Q: The target is the C-terminal-like domain protein of the Activator of Hsp90 ATPase homologue 1/2 family, from Alphaproteobacteria. Its sequence is: MTLDPKTDLTFTRTINAPRALLWECWTTPEHIKNFFVPRPHVIEACEIDLRVGGKFNTTMNVDGHRMENVGVFLDVVDGERLVFTDTYSEGWKPAPDPFMTAIVEFADDGKGGTTYTATARHRSSEARQSHEDMGFYEGWGTVATQLEAYAQSLK

The starting design, an 86-residue minibinder, is: MVRLKKYHNPMGAPAFVLEREKEEKGKKKKDSVLFGSNQEVKLDEDVRKLLKEVIEEMDDEEAKKLKRIFKESINLRKLLEIVEER

Folding the sequences together gives this model.
Amino acid sequence: MTLDPKTDLTFTRTINAPRALLWECWTTPEHIKNFFVPRPHVIEACEIDLRVGGKFNTTMNVDGHRMENVGVFLDVVDGERLVFTDTYSEGWKPAPDPFMTAIVEFADDGKGGTTYTATARHRSSEARQSHEDMGFYEGWGTVATQLEAYAQSLK
Amino acid sequence: MVRLKKYHNPMGAPAFVLEREKEEKGKKKKDSVLFGSNQEVKLDEDVRKLLKEVIEEMDDEEAKKLKRIFKESINLRKLLEIVEER
């Protein structure tokens, strides 16, 4: 995949947990609830239909408020890559105000851990900048720390 | 005390909580309103006034960031005039 710095934000981190375990965490709704958003906020519900065009939906509790996000997978490469977007909902229905397409990649680091890469792709440099202003790097960093701890607790 | 808090969601939709913490009868009380990019914004006069107060106390760089974020969402754009009145 070729990054375009005008539209893309990317985050990479080495996580000390096996690739297959991180994949399991990302693709299992029960596990999603334990790492996916910065504490003390929670994912109350998650729906994953792990196939191209399958739903990826979450309900987040944010200080007592419910926030729903809906989307679909665009690519699923077992143990290696997830691509999802809010540009469509299930049935390829276009969203009125899409935010991004995310590409999450997992590669063995050669030491029993994982090179974990997240790329967010936006419609414009303005949209990319707005996501950075919202704290893309801080958010993904916090979630990656939580994912590492959670995955290690499963060993 | 009144704060505007940003929230991270790996699915990406921007969200803010406008939070007010008050003391009544010696106890701290919180109430709050969610502004989510993926839901309709409801802005009554009390909420509008509180949001304006928070925005006026921001430094210029934070206000510029808020403008950029609000412009990029159909729903959050409804809050843009409050930032522009600063």

What is the site like?

A: The target offers hydrophobic residues such as F36, F56, M67, F99 and W140, polar strand residues including T58 and N69, and charges at D63, D97, R123 and D133. All structures and binding outcomes here are computed predictions, not measurements.

Q: Each design mutates the baseline, the best binder so far. Should the loop mutations P10D, A13W and I74L be considered a gain of binding?

A: No, the design is predicted to lose binding. W13 adds packing and a hydrogen bond to target D86, and L74 keeps isoleucine's contacts. But D10 gives up proline's contact with target F36, and a charge in these aromatic surroundings may cost more than its new hydrogen bonds repay.

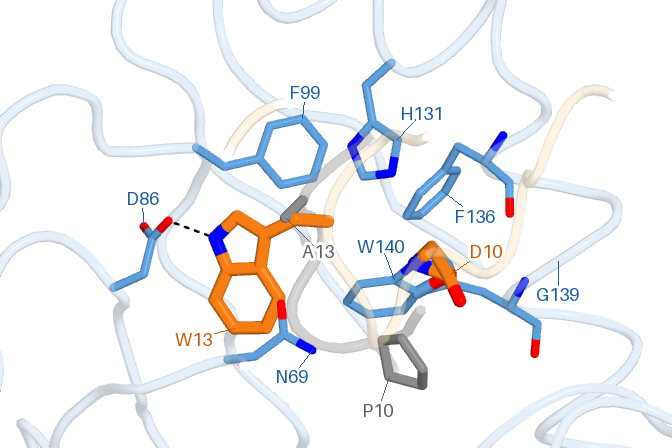
P10D and A13W, with old side chains gray, new ones orange, and target residues including D86, F99 and W140 blue. The close-ups each come from a single predicted structure, whose polar contacts are dashed; the text goes by what most predictions agree on, which may be fewer bonds.

Q: Does K65E in the second helix, with S73G just beyond it, retain, exceed or fall short of baseline binding?

A: It falls far short in the prediction. Binder K65 and I69 both rest against target D133, and both contacts disappear. Glutamate may be repelled by that aspartate, while glycine, replacing a serine that only grazes target D97, may loosen the loop.

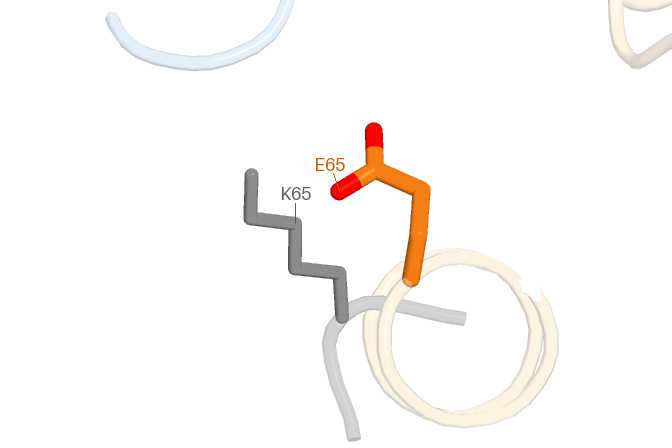
K65E, with the old binder laid onto the new pose and no target residue near enough to draw.

Q: What are K5L, R68E and I74F likely to do to binding?

A: The predictions say they likely diminish it. Salt bridges vanish from K5, in the first strand, to target D63 and from R68, in the second helix, to target D133. F74 meets target D97 just as isoleucine does, so the ring offers no evident compensation.

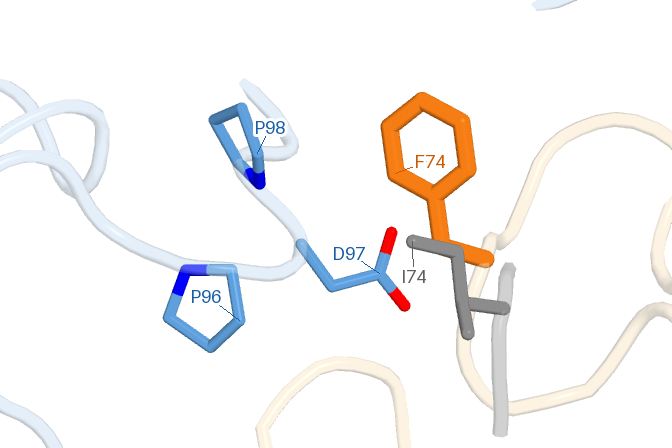
I74F beside target P96, D97 and P98.

Q: Is V33L with E72R a gain-of-binding design?

A: No, a large loss is predicted. Helical E72 forms a salt bridge and a backbone hydrogen bond with target R123 and lies against target E126, A127 and S130. Arginine keeps only the S130 contact, plausibly because it faces another positive charge. Position 33, in the third strand, only brushes target H65 either way.

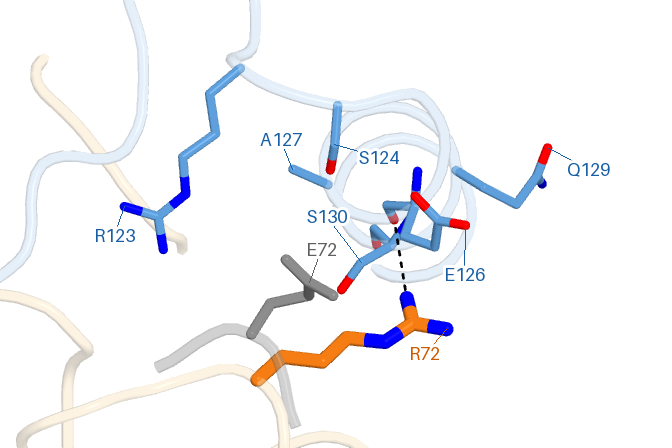
E72R near target R123, E126, A127 and S130.

Q: How does a design with K5F, P10R and F16L measure up to the baseline?

A: Its modelled binding falls short. F5 cannot keep the salt bridge to target D63, and L16, in the second strand, loses phenylalanine's contact with target M134. R10 reaches target V143 but leaves F36, again putting a charge among hydrophobic residues. Any of these could contribute.

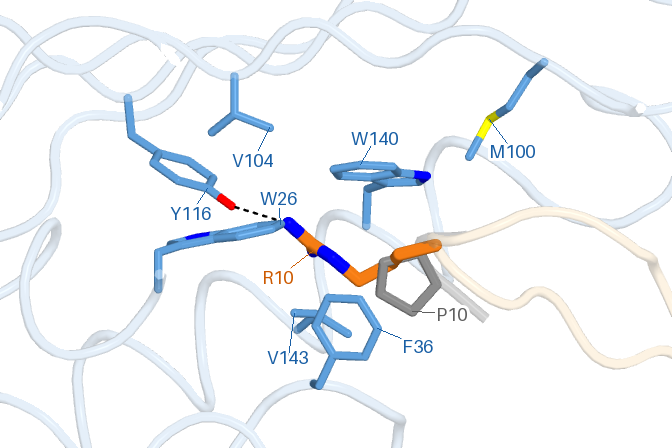
P10R among target W26, F36, W140 and V143.

Q: What should I expect from N38D, K65E and E72K?

A: Greatly diminished binding, by prediction. Loop residue N38 hydrogen-bonds to target N69 and the E68 backbone, whereas aspartate loses both bonds and sits near the like charge of target D86. The binder's second helix also loses its salt bridges to target R123 and D133. All three new charges appear mismatched.

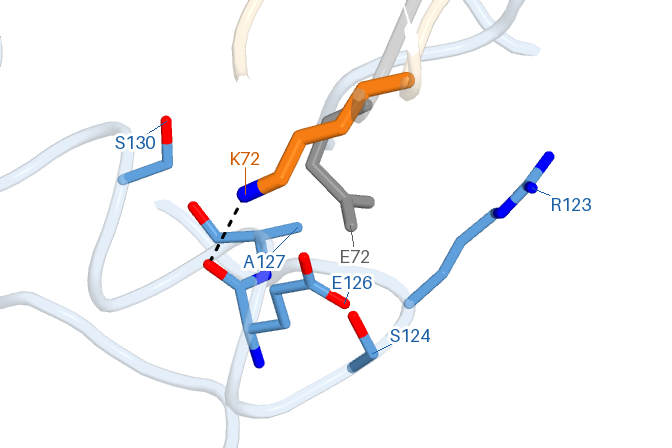
E72K near target R123, E126 and S130.

Q: Do E19A and R68M make a gain-of-binding design?

A: No, computed binding drops. A19, in the second strand, removes a negative charge near target D63, which ought to help. However, M68 trades the salt bridge to target D133 and contact with Q129 for packing against target E126. That loss may outweigh the relief.

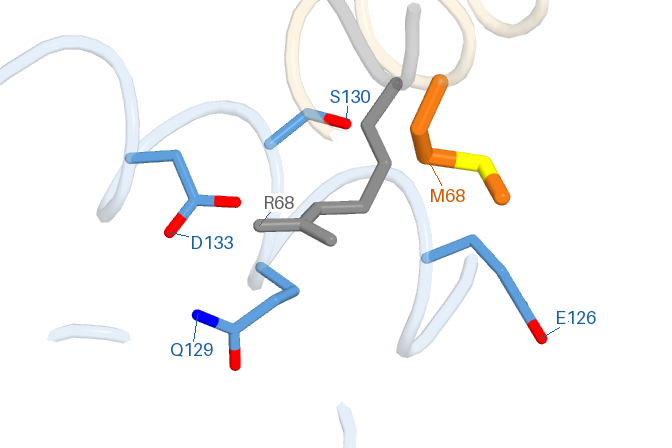
R68M beside target E126, Q129, S130 and D133.

Q: Does N9H with L34V retain, exceed or fall short of baseline binding?

A: It is predicted to retain it, and neither mutation is kept. In the loop, H9 still touches target M60 and adds a hydrogen bond to target T58, while V34, in the third strand, adds target M67 to its H65 contact. Binder K5 and Y7 lose their links to target D63, perhaps cancelling the gains.

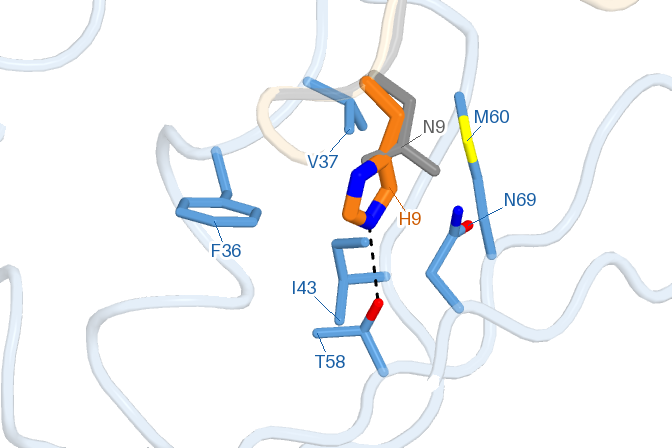
N9H among target T58, M60 and N69.

Q: What are H8F and A15K likely to do?

A: They are expected to enhance binding, and both enter the baseline. Loop residue F8 keeps histidine's contacts with target P38, G139 and W140 and adds V143, a patch that plausibly prefers a nonpolar ring. K15, in the second strand, still lies against target M67 but also hydrogen-bonds to target N69 and the E68 backbone. Either mutation, or both, may be responsible.

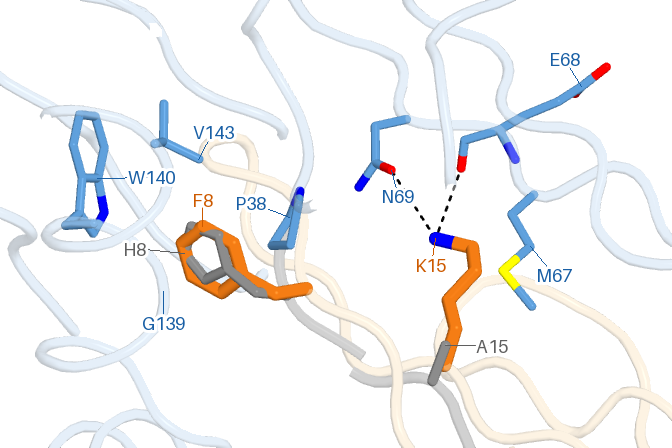
H8F and A15K with target P38, M67, E68, N69, W140 and V143.

Q: Should Y7V with P14W count as a gain on this new baseline?

A: No, it loses predicted binding. The smaller V7, in the first strand, no longer reaches target M67. W14 keeps proline's contacts with target F99 and M134 and adds S130, but binder N9 loses its hydrogen bonds to target T58 and N69, suggesting that the loop is disturbed.

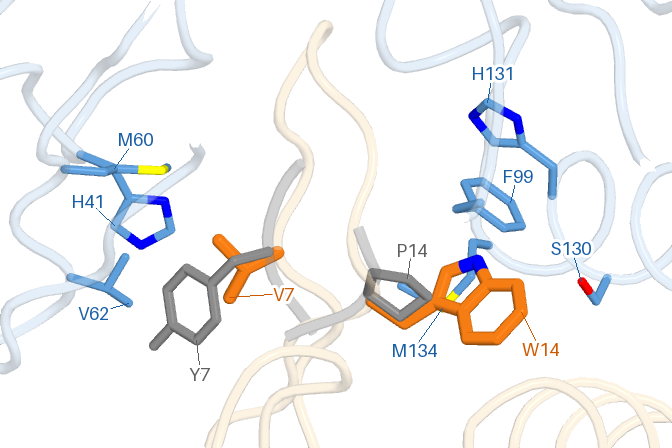
Y7V and P14W with target H41, M60, V62, F99 and M134.

Q: Where do K6R and G12L stand against the baseline?

A: Far short of it in computed binding. R6, in the first strand, keeps the hydrogen bond to the target D133 backbone but loses contact with M134. L12 presses against target N69, which glycine only skims, and binder N9 again loses its hydrogen bonds. The loop may need glycine's small size or flexibility.

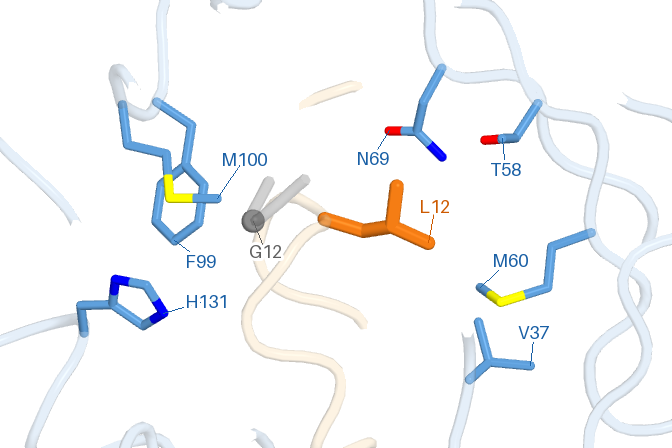
G12L among target T58, N69, F99 and M100.

Q: What is the likely effect of N9L and M11P?

A: Modelled binding diminishes sharply. L9 finds hydrophobic neighbours, but its side chain cannot hydrogen-bond to target T58 and N69. M11 reaches into a pocket lined by target F36, F56, T58, N69, V70 and F84. Of these, proline keeps only F36 and F84, and although it adds target M100, it probably underfills the pocket.

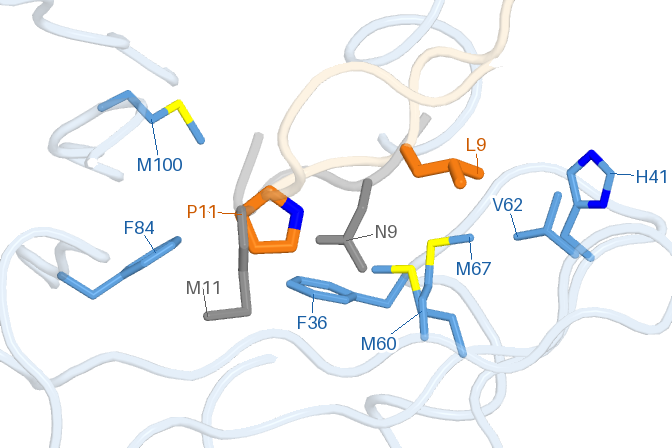
M11P and N9L with target F36, M60, V62, F84 and M100.

Q: Should M11Q, K30R and G36D be considered a gain of binding?

A: Yes, a gain is predicted, and all three are carried forward. Q11 keeps methionine's contacts with target F36, F56, N69 and F84 while hydrogen-bonding to target T58 and the F56 backbone, so it may satisfy the pocket's polar groups. In the third strand, R30 loses a salt bridge to target D63, and D36 makes glancing contact with target R66 to E68. Q11 is the most plausible cause, though no design isolates it.

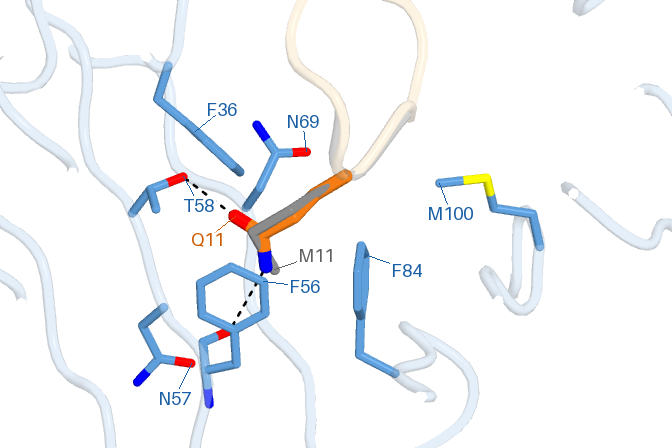
M11Q among target F36, F56, T58, N69 and F84.

Q: Do the loop mutations F8Y, P10W and S37T retain, exceed or fall short of that binding?

A: They are predicted to fall far short. Y8 hydrogen-bonds to target H131 and W140 but leaves P38 and V143. W10 keeps proline's partners and adds target W26, Y116 and V143, while T37, like serine, hardly meets target D97. The contacts alone do not explain so large a drop, though the added bulk may strain the loop.

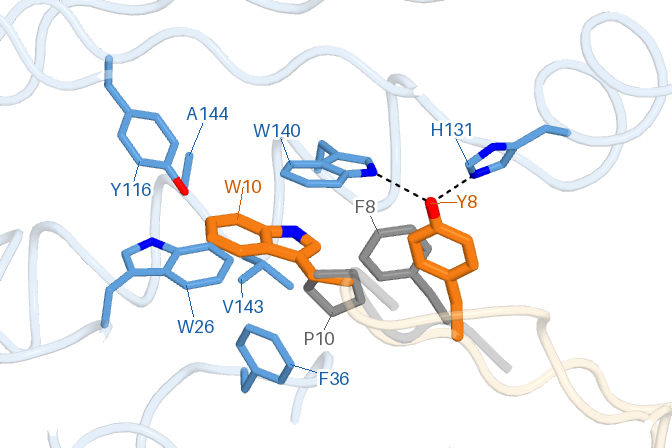
P10W and F8Y with target W26, F36, Y116, H131 and W140.

Q: What are V33T, D36Q and E72G likely to do to binding?

A: They are expected to diminish it greatly. T33 settles against target H65, and Q36 hydrogen-bonds to the target R66 backbone. But G72 loses both links to target R123 and nearly all packing against the adjoining target helix. Glycine may also destabilise the binder's own helix.

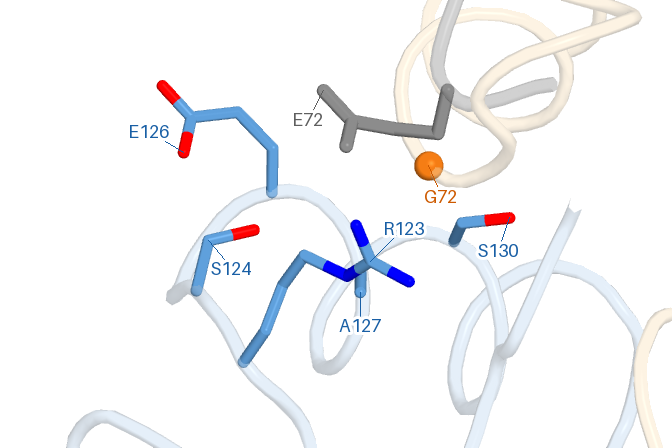
E72G near target R123, E126, A127 and S130.

Q: Is Y7A with Q11H and E72Q a gain-of-binding design?

A: No, it loses binding in the prediction. A7 keeps target V62 but gives up H41, M60 and M67. Q72 preserves glutamate's packing and backbone hydrogen bond, yet lacks the salt bridge to target R123. H11 keeps glutamine's hydrogen bonds, so the other two mutations are the likelier causes.

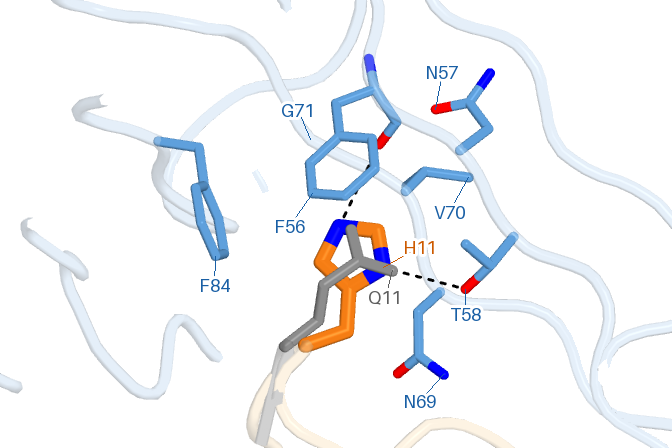
Q11H among target F56, N57, T58, N69 and F84.

Q: Which design is best overall?

A: The one carrying H8F, M11Q, A15K, K30R and G36D, which has a confidently modelled interface and is predicted to bind better than the start. Its sequence is: MVRLKKYFNPQGAPKFVLEREKEEKGKKKRDSVLFDSNQEVKLDEDVRKLLKEVIEEMDDEEAKKLKRIFKESINLRKLLEIVEER

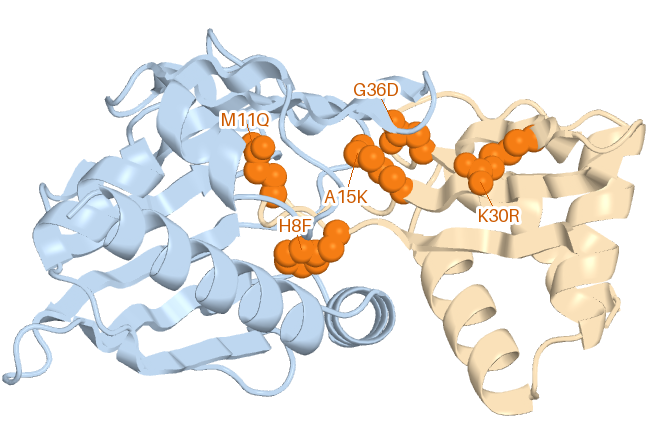
The final complex, with the target pale blue, the binder pale orange and side chains that differ from the start as orange spheres.

Q: What does this target want from a binder?

A: Because the mutations come in groups, the lessons for single positions are inferences. Along the binder's first strand and loop, the predictions favor a large aromatic at 7 against target H41, M60, V62 and M67, a nonpolar ring at 8 against target W140 and V143, and a side chain at 9 that can hydrogen-bond to target T58. Binder position 11 suits glutamine, which both packs and hydrogen-bonds in its pocket, and 15 suits lysine, long enough to reach the target E68 backbone.

On the binder's second helix, they favor complementary charges: K65 and R68 beside target D133, and E72 facing target R123. They disfavor reversing or removing those charges, shrinking binder Y7, putting proline at 11, and replacing the compact loop residues P10, G12 and P14 with bulky side chains or, at 10, charged ones.